# Nanobody substitutions against a bacterial Sel1 repeat protein

A phenylalanine on one helix of the target, a bacterial Sel1 repeat family protein, sits among side chains from the starting nanobody's framework and binding loops. Every structure and change in binding described here is computed rather than measured.

Target sequence: MNFEEFKTSLSLQRPPENISAYLKALWFAGKDDWESSHHTAQDIHDKSGSWIHAYLHREEGDTFNANYWYNKAARRMPGYSVQQEWEEIVKELLDTGC

Starting nanobody: EVQLVESGGGLVQPGGSLTLSCAASGFTGTIEAMAWYRQAPGKKRELVAGINYDGSTKYMDSVKGRFTISRDNAKNSVYLQMNSLRAEDTAVYYCAAFLSDSYYDFYWGQGTLVTVSS

Folding the sequences together gives this model.
């Protein structure tokens, strides 16, 4: 699945069945379903899960919480928009086969 | 089982002071950060102050210069010294702890009420 196919899948009522938990979290975020996205991300116990978690807290405006998760992801909070970060995370996950 | 116990809330006059305390127990590993959040009736929960394990701090703009957060790593406790209190500081104050092995957001206390009124 490429990035354009992933974006097109946001028109569906449910996430594609053959995607990772990482991509499911980003799919829910793309649907503006913060609760489902956050619930999915909090169960992913690695740097990529921490990055998605950080993004979600930045998106909601809790920058102290977001920064904790960026640190666990070994990243810095971006200076660019939350939408650009969503796209970056999705592209990175697709490129690494996650 | 992780528990956070807040204390020190109460009724105080404008311009007065209070010290909030929170003790964490029942955890494994390190508490990487602790924070105070508050929620006034009909308002969104907001960060008041946070403190990292290394002692670095963050404050919301409206409390800078009036509130001081500190922690005692040996007691697994965080404190909020609140000076020059105003009516708009009236809220339930919640302690939060970010654990090194936590896979949830963070752990919350039950809250302690601060009322600033004449």

Residues are numbered sequentially along each chain, not by an antibody scheme, which makes that phenylalanine Phe64. Each step makes a substitution in the reference, meaning the best nanobody so far.

1. Asp105Thr replaces a CDR3 aspartate that hydrogen-bonds to the target's His38, His53 and His57. Is the result a stronger binder, a weaker one, or no change? Prediction: a weaker binder. The variant has no reliable modelled pose. Threonine's neutral hydroxyl is probably a poor stand-in for a carboxylate among histidines, and Asp105 stays.

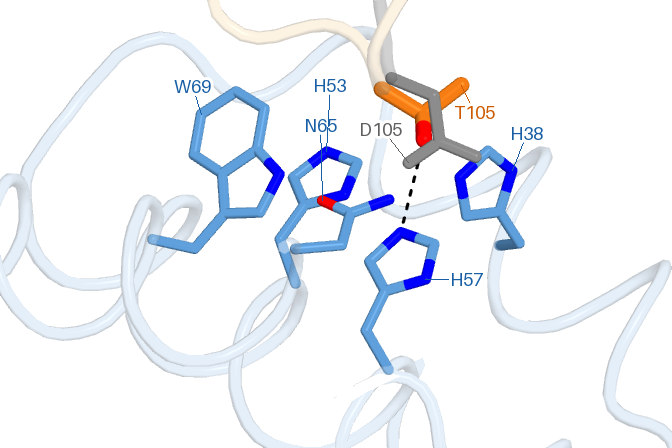
Asp105Thr, with the old side chain in gray, the new one in orange, and target His38, His53 and His57 in blue. Here and below, any dashes link polar atoms that lie close in one sampled model; the text follows the consensus of the predictions, so the two can differ.

2. Ser100Asp changes a CDR3 residue whose backbone hydrogen-bonds to target Lys72. What is the consequence for target engagement? Prediction: probably stronger engagement. The same backbone bond persists, so the contacts alone do not explain the gain, though the new negative charge may attract the lysine. Asp100 joins the reference.

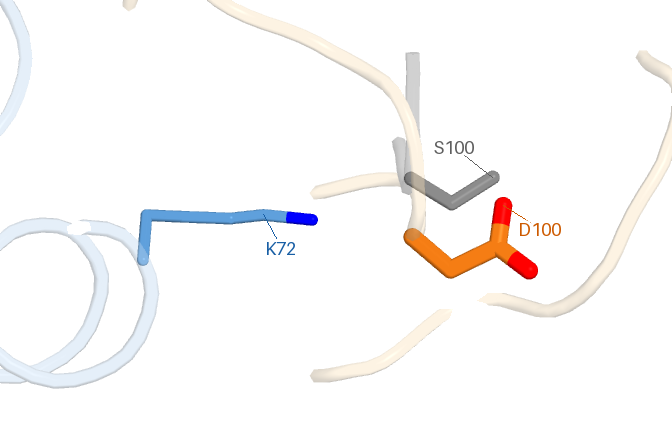
Ser100Asp beside target Lys72.

3. Tyr103Arg removes a CDR3 ring that rests against target His45 and Asp46. Would ordering it give you a better binder? Prediction: no, a far worse one. The nanobody can no longer be placed with confidence. Arginine could in principle pair with Asp46, but this target loop seems to prefer a broad aromatic face. Tyr103 is kept.

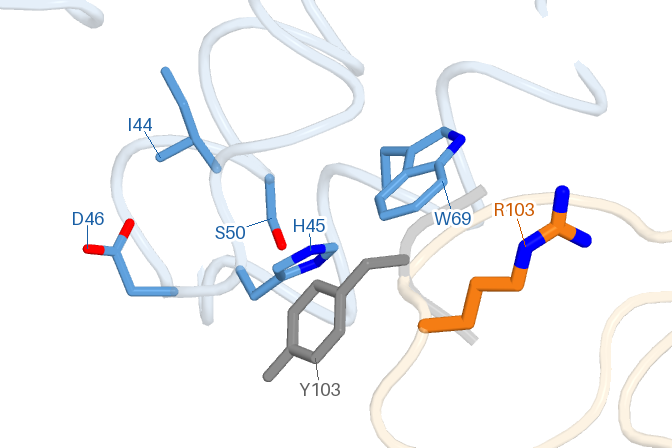
Tyr103Arg with target Ile44, His45, Asp46 and Trp69.

4. Phe98His alters a CDR3 ring lying against target Asn65 and Tyr68. Is binding tightened or loosened? Prediction: tightened, by the look of it. Histidine keeps the Tyr68 contact, reaches target Trp69 and hydrogen-bonds to Asn65. It likely works because it remains a flat ring while giving the asparagine a polar partner. His98 is carried forward.

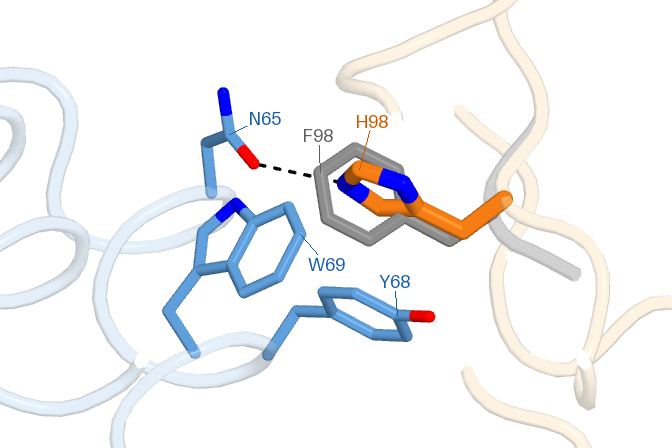
Phe98His among target Asn65, Tyr68 and Trp69.

5. Lys58Trp swaps out a CDR2 lysine that hydrogen-bonds to target Thr63 and leans on Phe64. Does it belong under stronger, weaker or unchanged? Prediction: a much weaker binder. No dependable pose emerges. A bulky, rigid indole may not fit where the slender lysine runs past Phe64, and the reference retains Lys58.

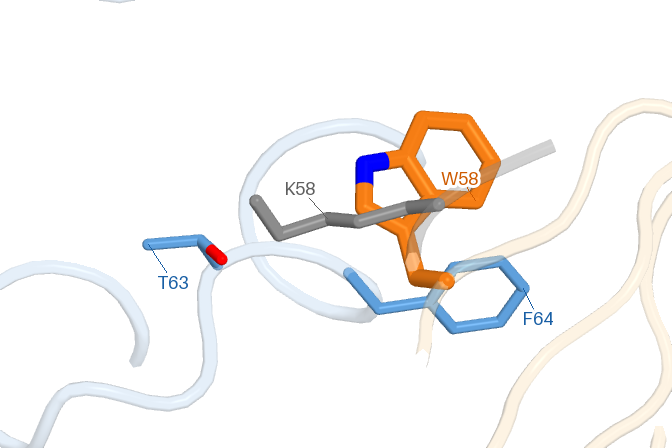
Lys58Trp next to target Thr63 and Phe64.

6. Phe106Tyr adds a hydroxyl to a CDR3 ring touching target Phe64 and Asn65. What happens to engagement? Prediction: it probably strengthens. Tyrosine rests on Asn65, while the binder's Ser102 gains a backbone hydrogen bond to target Lys72 and its Tyr104 meets target His45. Binder Asp105 loses hydrogen bonds to target His57 and Asn65. The hydroxyl has no evident partner, so the benefit may come from the loop resettling. Tyr106 enters the reference.

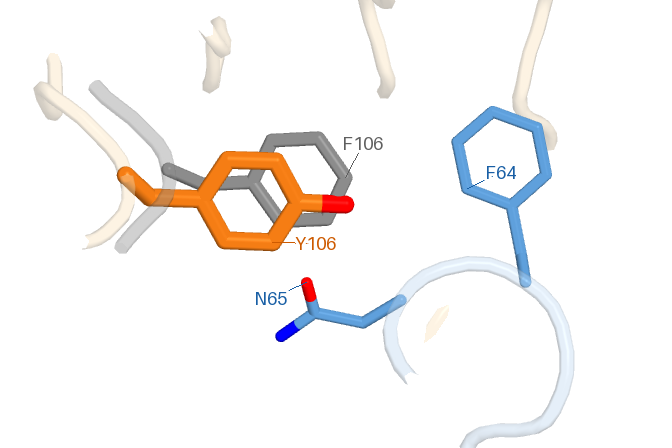
Phe106Tyr with target Phe64 and Asn65.

7. His98Leu replaces the ring that hydrogen-bonds to target Asn65 and contacts Tyr68 and Trp69. Would this be a better binder to order? Prediction: no, a much worse one. Leucine touches Asn65 and Tyr68, but the hydrogen bond and Trp69 contact vanish, which probably explains the loss. The pose also shifts: binder Tyr104 picks up target Gln42, Ile44 and His53, while binder Asn52 leaves target Phe64 and binder Tyr103 leaves target His45. His98 stays.

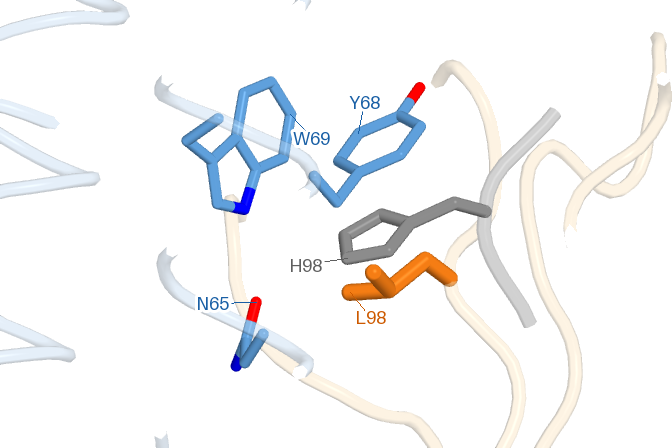
His98Leu beside target Asn65, Tyr68 and Trp69.

8. Tyr106Asn puts a small amide where the ring meets target Asn65. Does that tighten or loosen binding? Prediction: greatly loosened, it seems. The modelled complex is too uncertain to read contacts from. Both phenylalanine and tyrosine sit against the target here, which suggests that polarity cannot replace the ring's surface. Tyr106 remains.

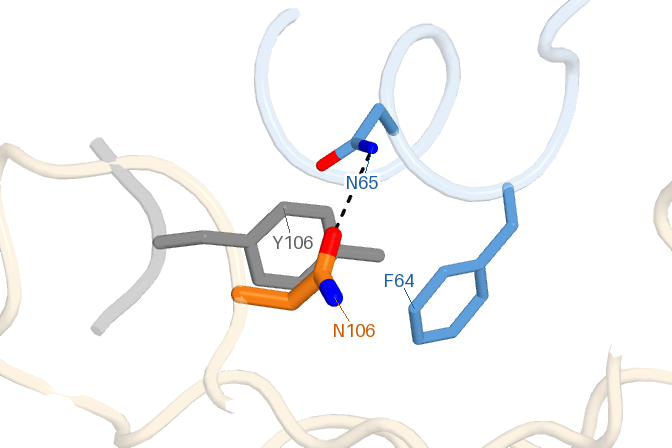
Tyr106Asn near target Phe64 and Asn65.

9. Asp105Leu replaces an aspartate that now hydrogen-bonds to target His38 and lies against His53. Stronger binder, weaker binder, or no change? Prediction: a far weaker binder. There is no trustworthy pose. Leucine branches much as aspartate does but has no charge or side-chain hydrogen bonding, so shape alone appears insufficient in this polar spot. Asp105 is retained.

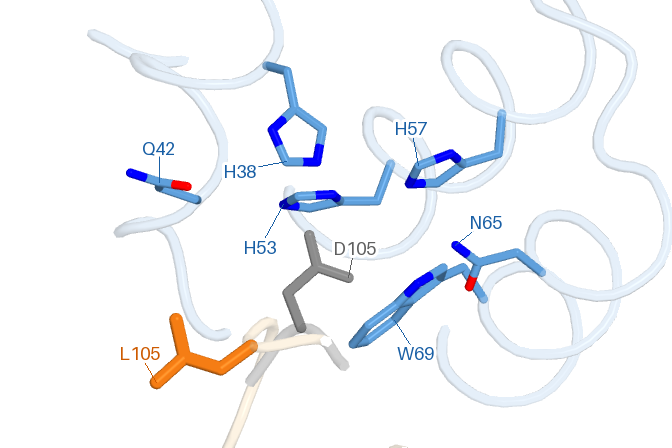
Asp105Leu with target His38, Gln42, His53 and His57.

10. Met34Val shortens a CDR1 residue that only grazes target Phe64. How does engagement respond? Prediction: it probably weakens. Valine is just as peripheral. Binder Asp105 regains hydrogen bonds to target His57 and Asn65, but binder Leu99 and Ser102 lose backbone bonds to target Tyr68 and Lys72, respectively. Methionine may support the loops from within the nanobody's core, and it stays in the reference.

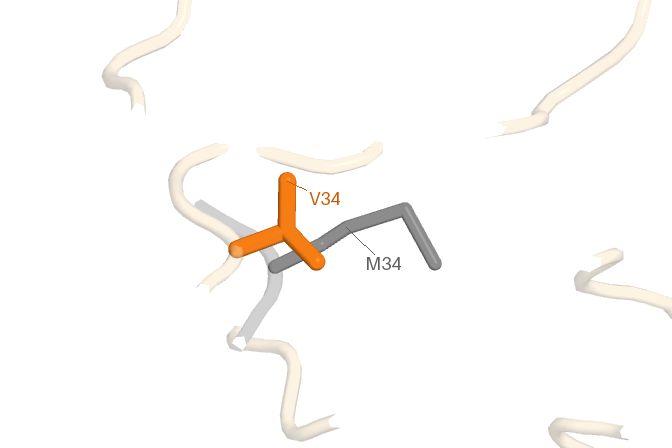
Met34Val, with no target residue close enough to be drawn.

11. Ser102Asp changes a CDR3 residue whose backbone hydrogen-bonds to target Tyr68 and Lys72. Would ordering it improve on the reference? Prediction: yes, a better binder. Those bonds hold, and binder Asp105 slips off target His53, so the contacts offer no clear explanation. As at position 100, an acid near Lys72 plausibly adds electrostatic attraction. Asp102 is carried forward.

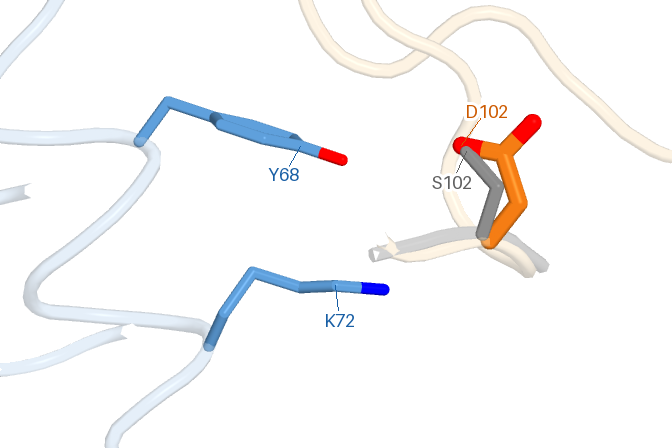
Ser102Asp alongside target Tyr68 and Lys72.

12. Tyr106Leu trades the ring on target Asn65 for a branched hydrocarbon. Is binding tighter or looser? Prediction: much looser, apparently. Leucine still touches Asn65, and binder Asp105 recovers hydrogen bonds to target His57 and Asn65. However, the binder loses Asn52's contact with target Phe64, Asp102's bond to target Tyr68 and Tyr104's contact with target His45. An aromatic ring may hold the wider interface in register. Tyr106 stays.

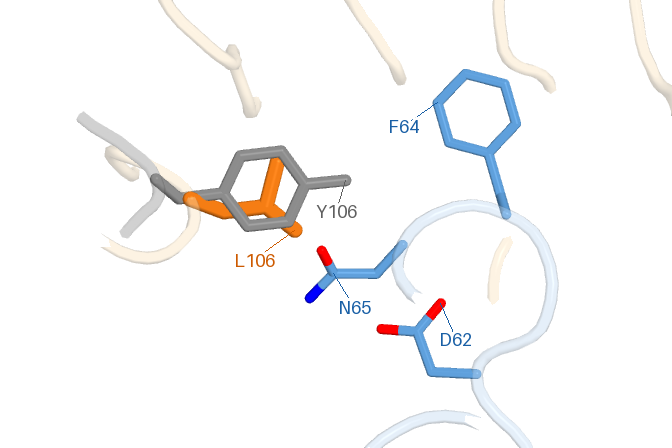
Tyr106Leu with target Asp62, Phe64 and Asn65.

13. His98Met puts a flexible chain where histidine meets target Asn65, Tyr68 and Trp69. Which bin fits: stronger, weaker or unchanged? Prediction: a much weaker binder. No convincing bound arrangement appears. Taken with phenylalanine and leucine, this suggests that hydrophobic bulk cannot match a ring that also hydrogen-bonds. The reference keeps His98.

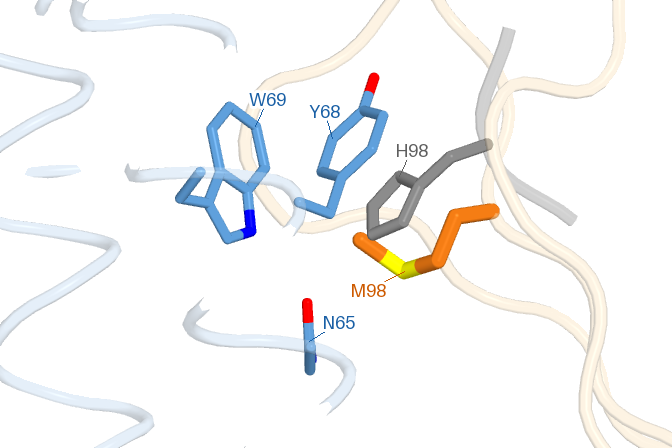
His98Met among target Asn65, Tyr68 and Trp69.

14. Tyr103Gly deletes a side chain now lying against target His45, Asp46 and Lys72. What follows for engagement? Prediction: probably far weaker engagement. Glycine merely brushes target Gln42, His45 and Trp69, and binder Asp100 and Asp102 lose their backbone bonds to the target. Binder Glu32 gains a hydrogen bond to target Tyr68 and a salt bridge to Lys72, but lost packing and a floppier loop likely outweigh them. Tyr103 remains.

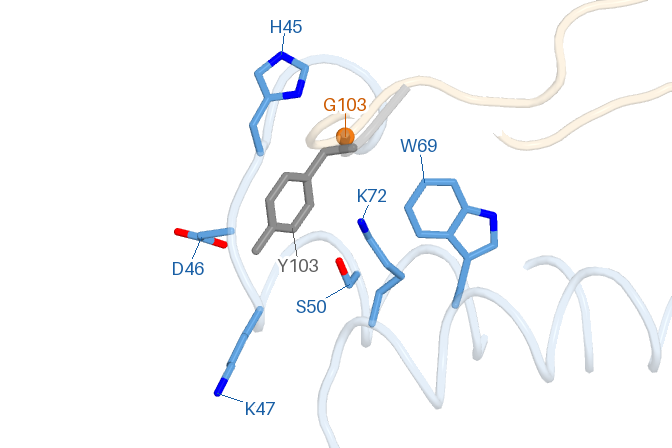
Tyr103Gly near target His45, Asp46, Trp69 and Lys72.

15. Asp105Ser shrinks the residue that hydrogen-bonds to target His38. Would ordering this variant get you a better binder? Prediction: no, a far worse one. Its placement on the target is unresolved. Serine, threonine and leucine differ in size and polarity but all lack the carboxylate, making that the likely requirement. Asp105 stays.

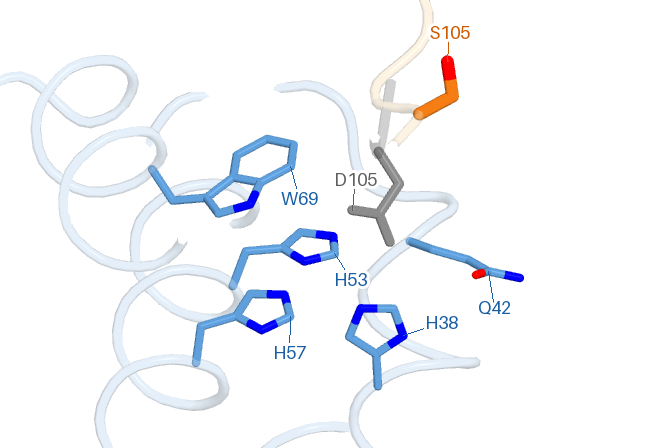
Asp105Ser beside target His38, Gln42, His53 and His57.

16. Asp102Trp puts a large ring on the residue whose backbone bonds to target Tyr68 and Lys72. Does binding tighten or loosen? Prediction: it appears to loosen sharply. Tryptophan gives up those bonds and settles on target His45 and Asp46, which binder Tyr103 vacates. Binder Asp100 also loses its bond to Lys72. The indole seems to compete for the tyrosine's seat, and Asp102 is kept.

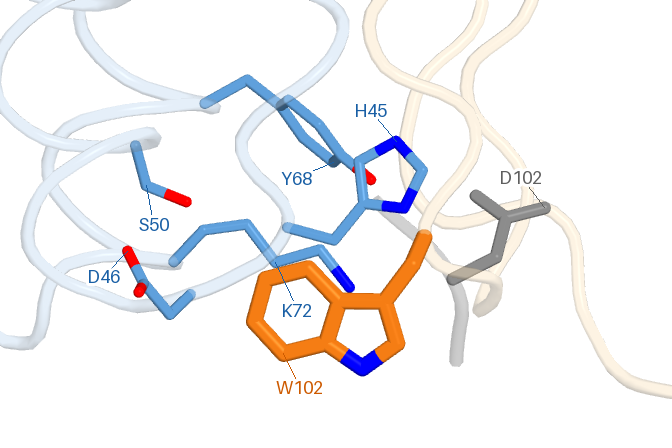
Asp102Trp with target His45, Asp46, Tyr68 and Lys72.

The best design in the series is Phe98His + Ser100Asp + Ser102Asp + Phe106Tyr. It is predicted to bind far better than the start, and its interface is modelled with confidence.

Final nanobody: EVQLVESGGGLVQPGGSLTLSCAASGFTGTIEAMAWYRQAPGKKRELVAGINYDGSTKYMDSVKGRFTISRDNAKNSVYLQMNSLRAEDTAVYYCAAHLDDDYYDYYWGQGTLVTVSS

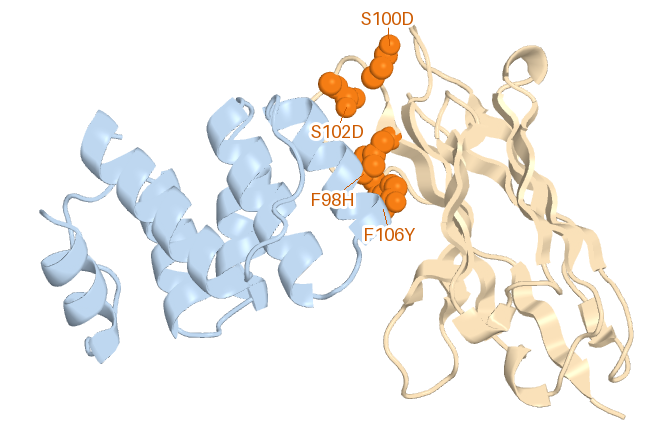
The whole final complex, with the target in pale blue, the binder in pale orange and the side chains that differ from the start as orange spheres.

The predictions favor a binder that surrounds target Phe64, here with Ala33, Ala35, Leu47, Asn52 and Lys58, while its Tyr37 hydrogen-bonds to target Asp62. CDR3 carries most of the remaining interface. Its favored rings are histidine at 98 to bond with target Asn65 beside Tyr68 and Trp69, tyrosine at 103 to cover target His45 and Asp46, and tyrosine at 106 against Asn65. Its favored acids are aspartate at 105, facing target His38, and aspartates at 100 and 102, where the backbone grips target Lys72.

The same predictions argue against non-aromatic residues at binder positions 98, 103 and 106, neutral ones at 105, tryptophan at 58 or 102, and valine in place of Met34.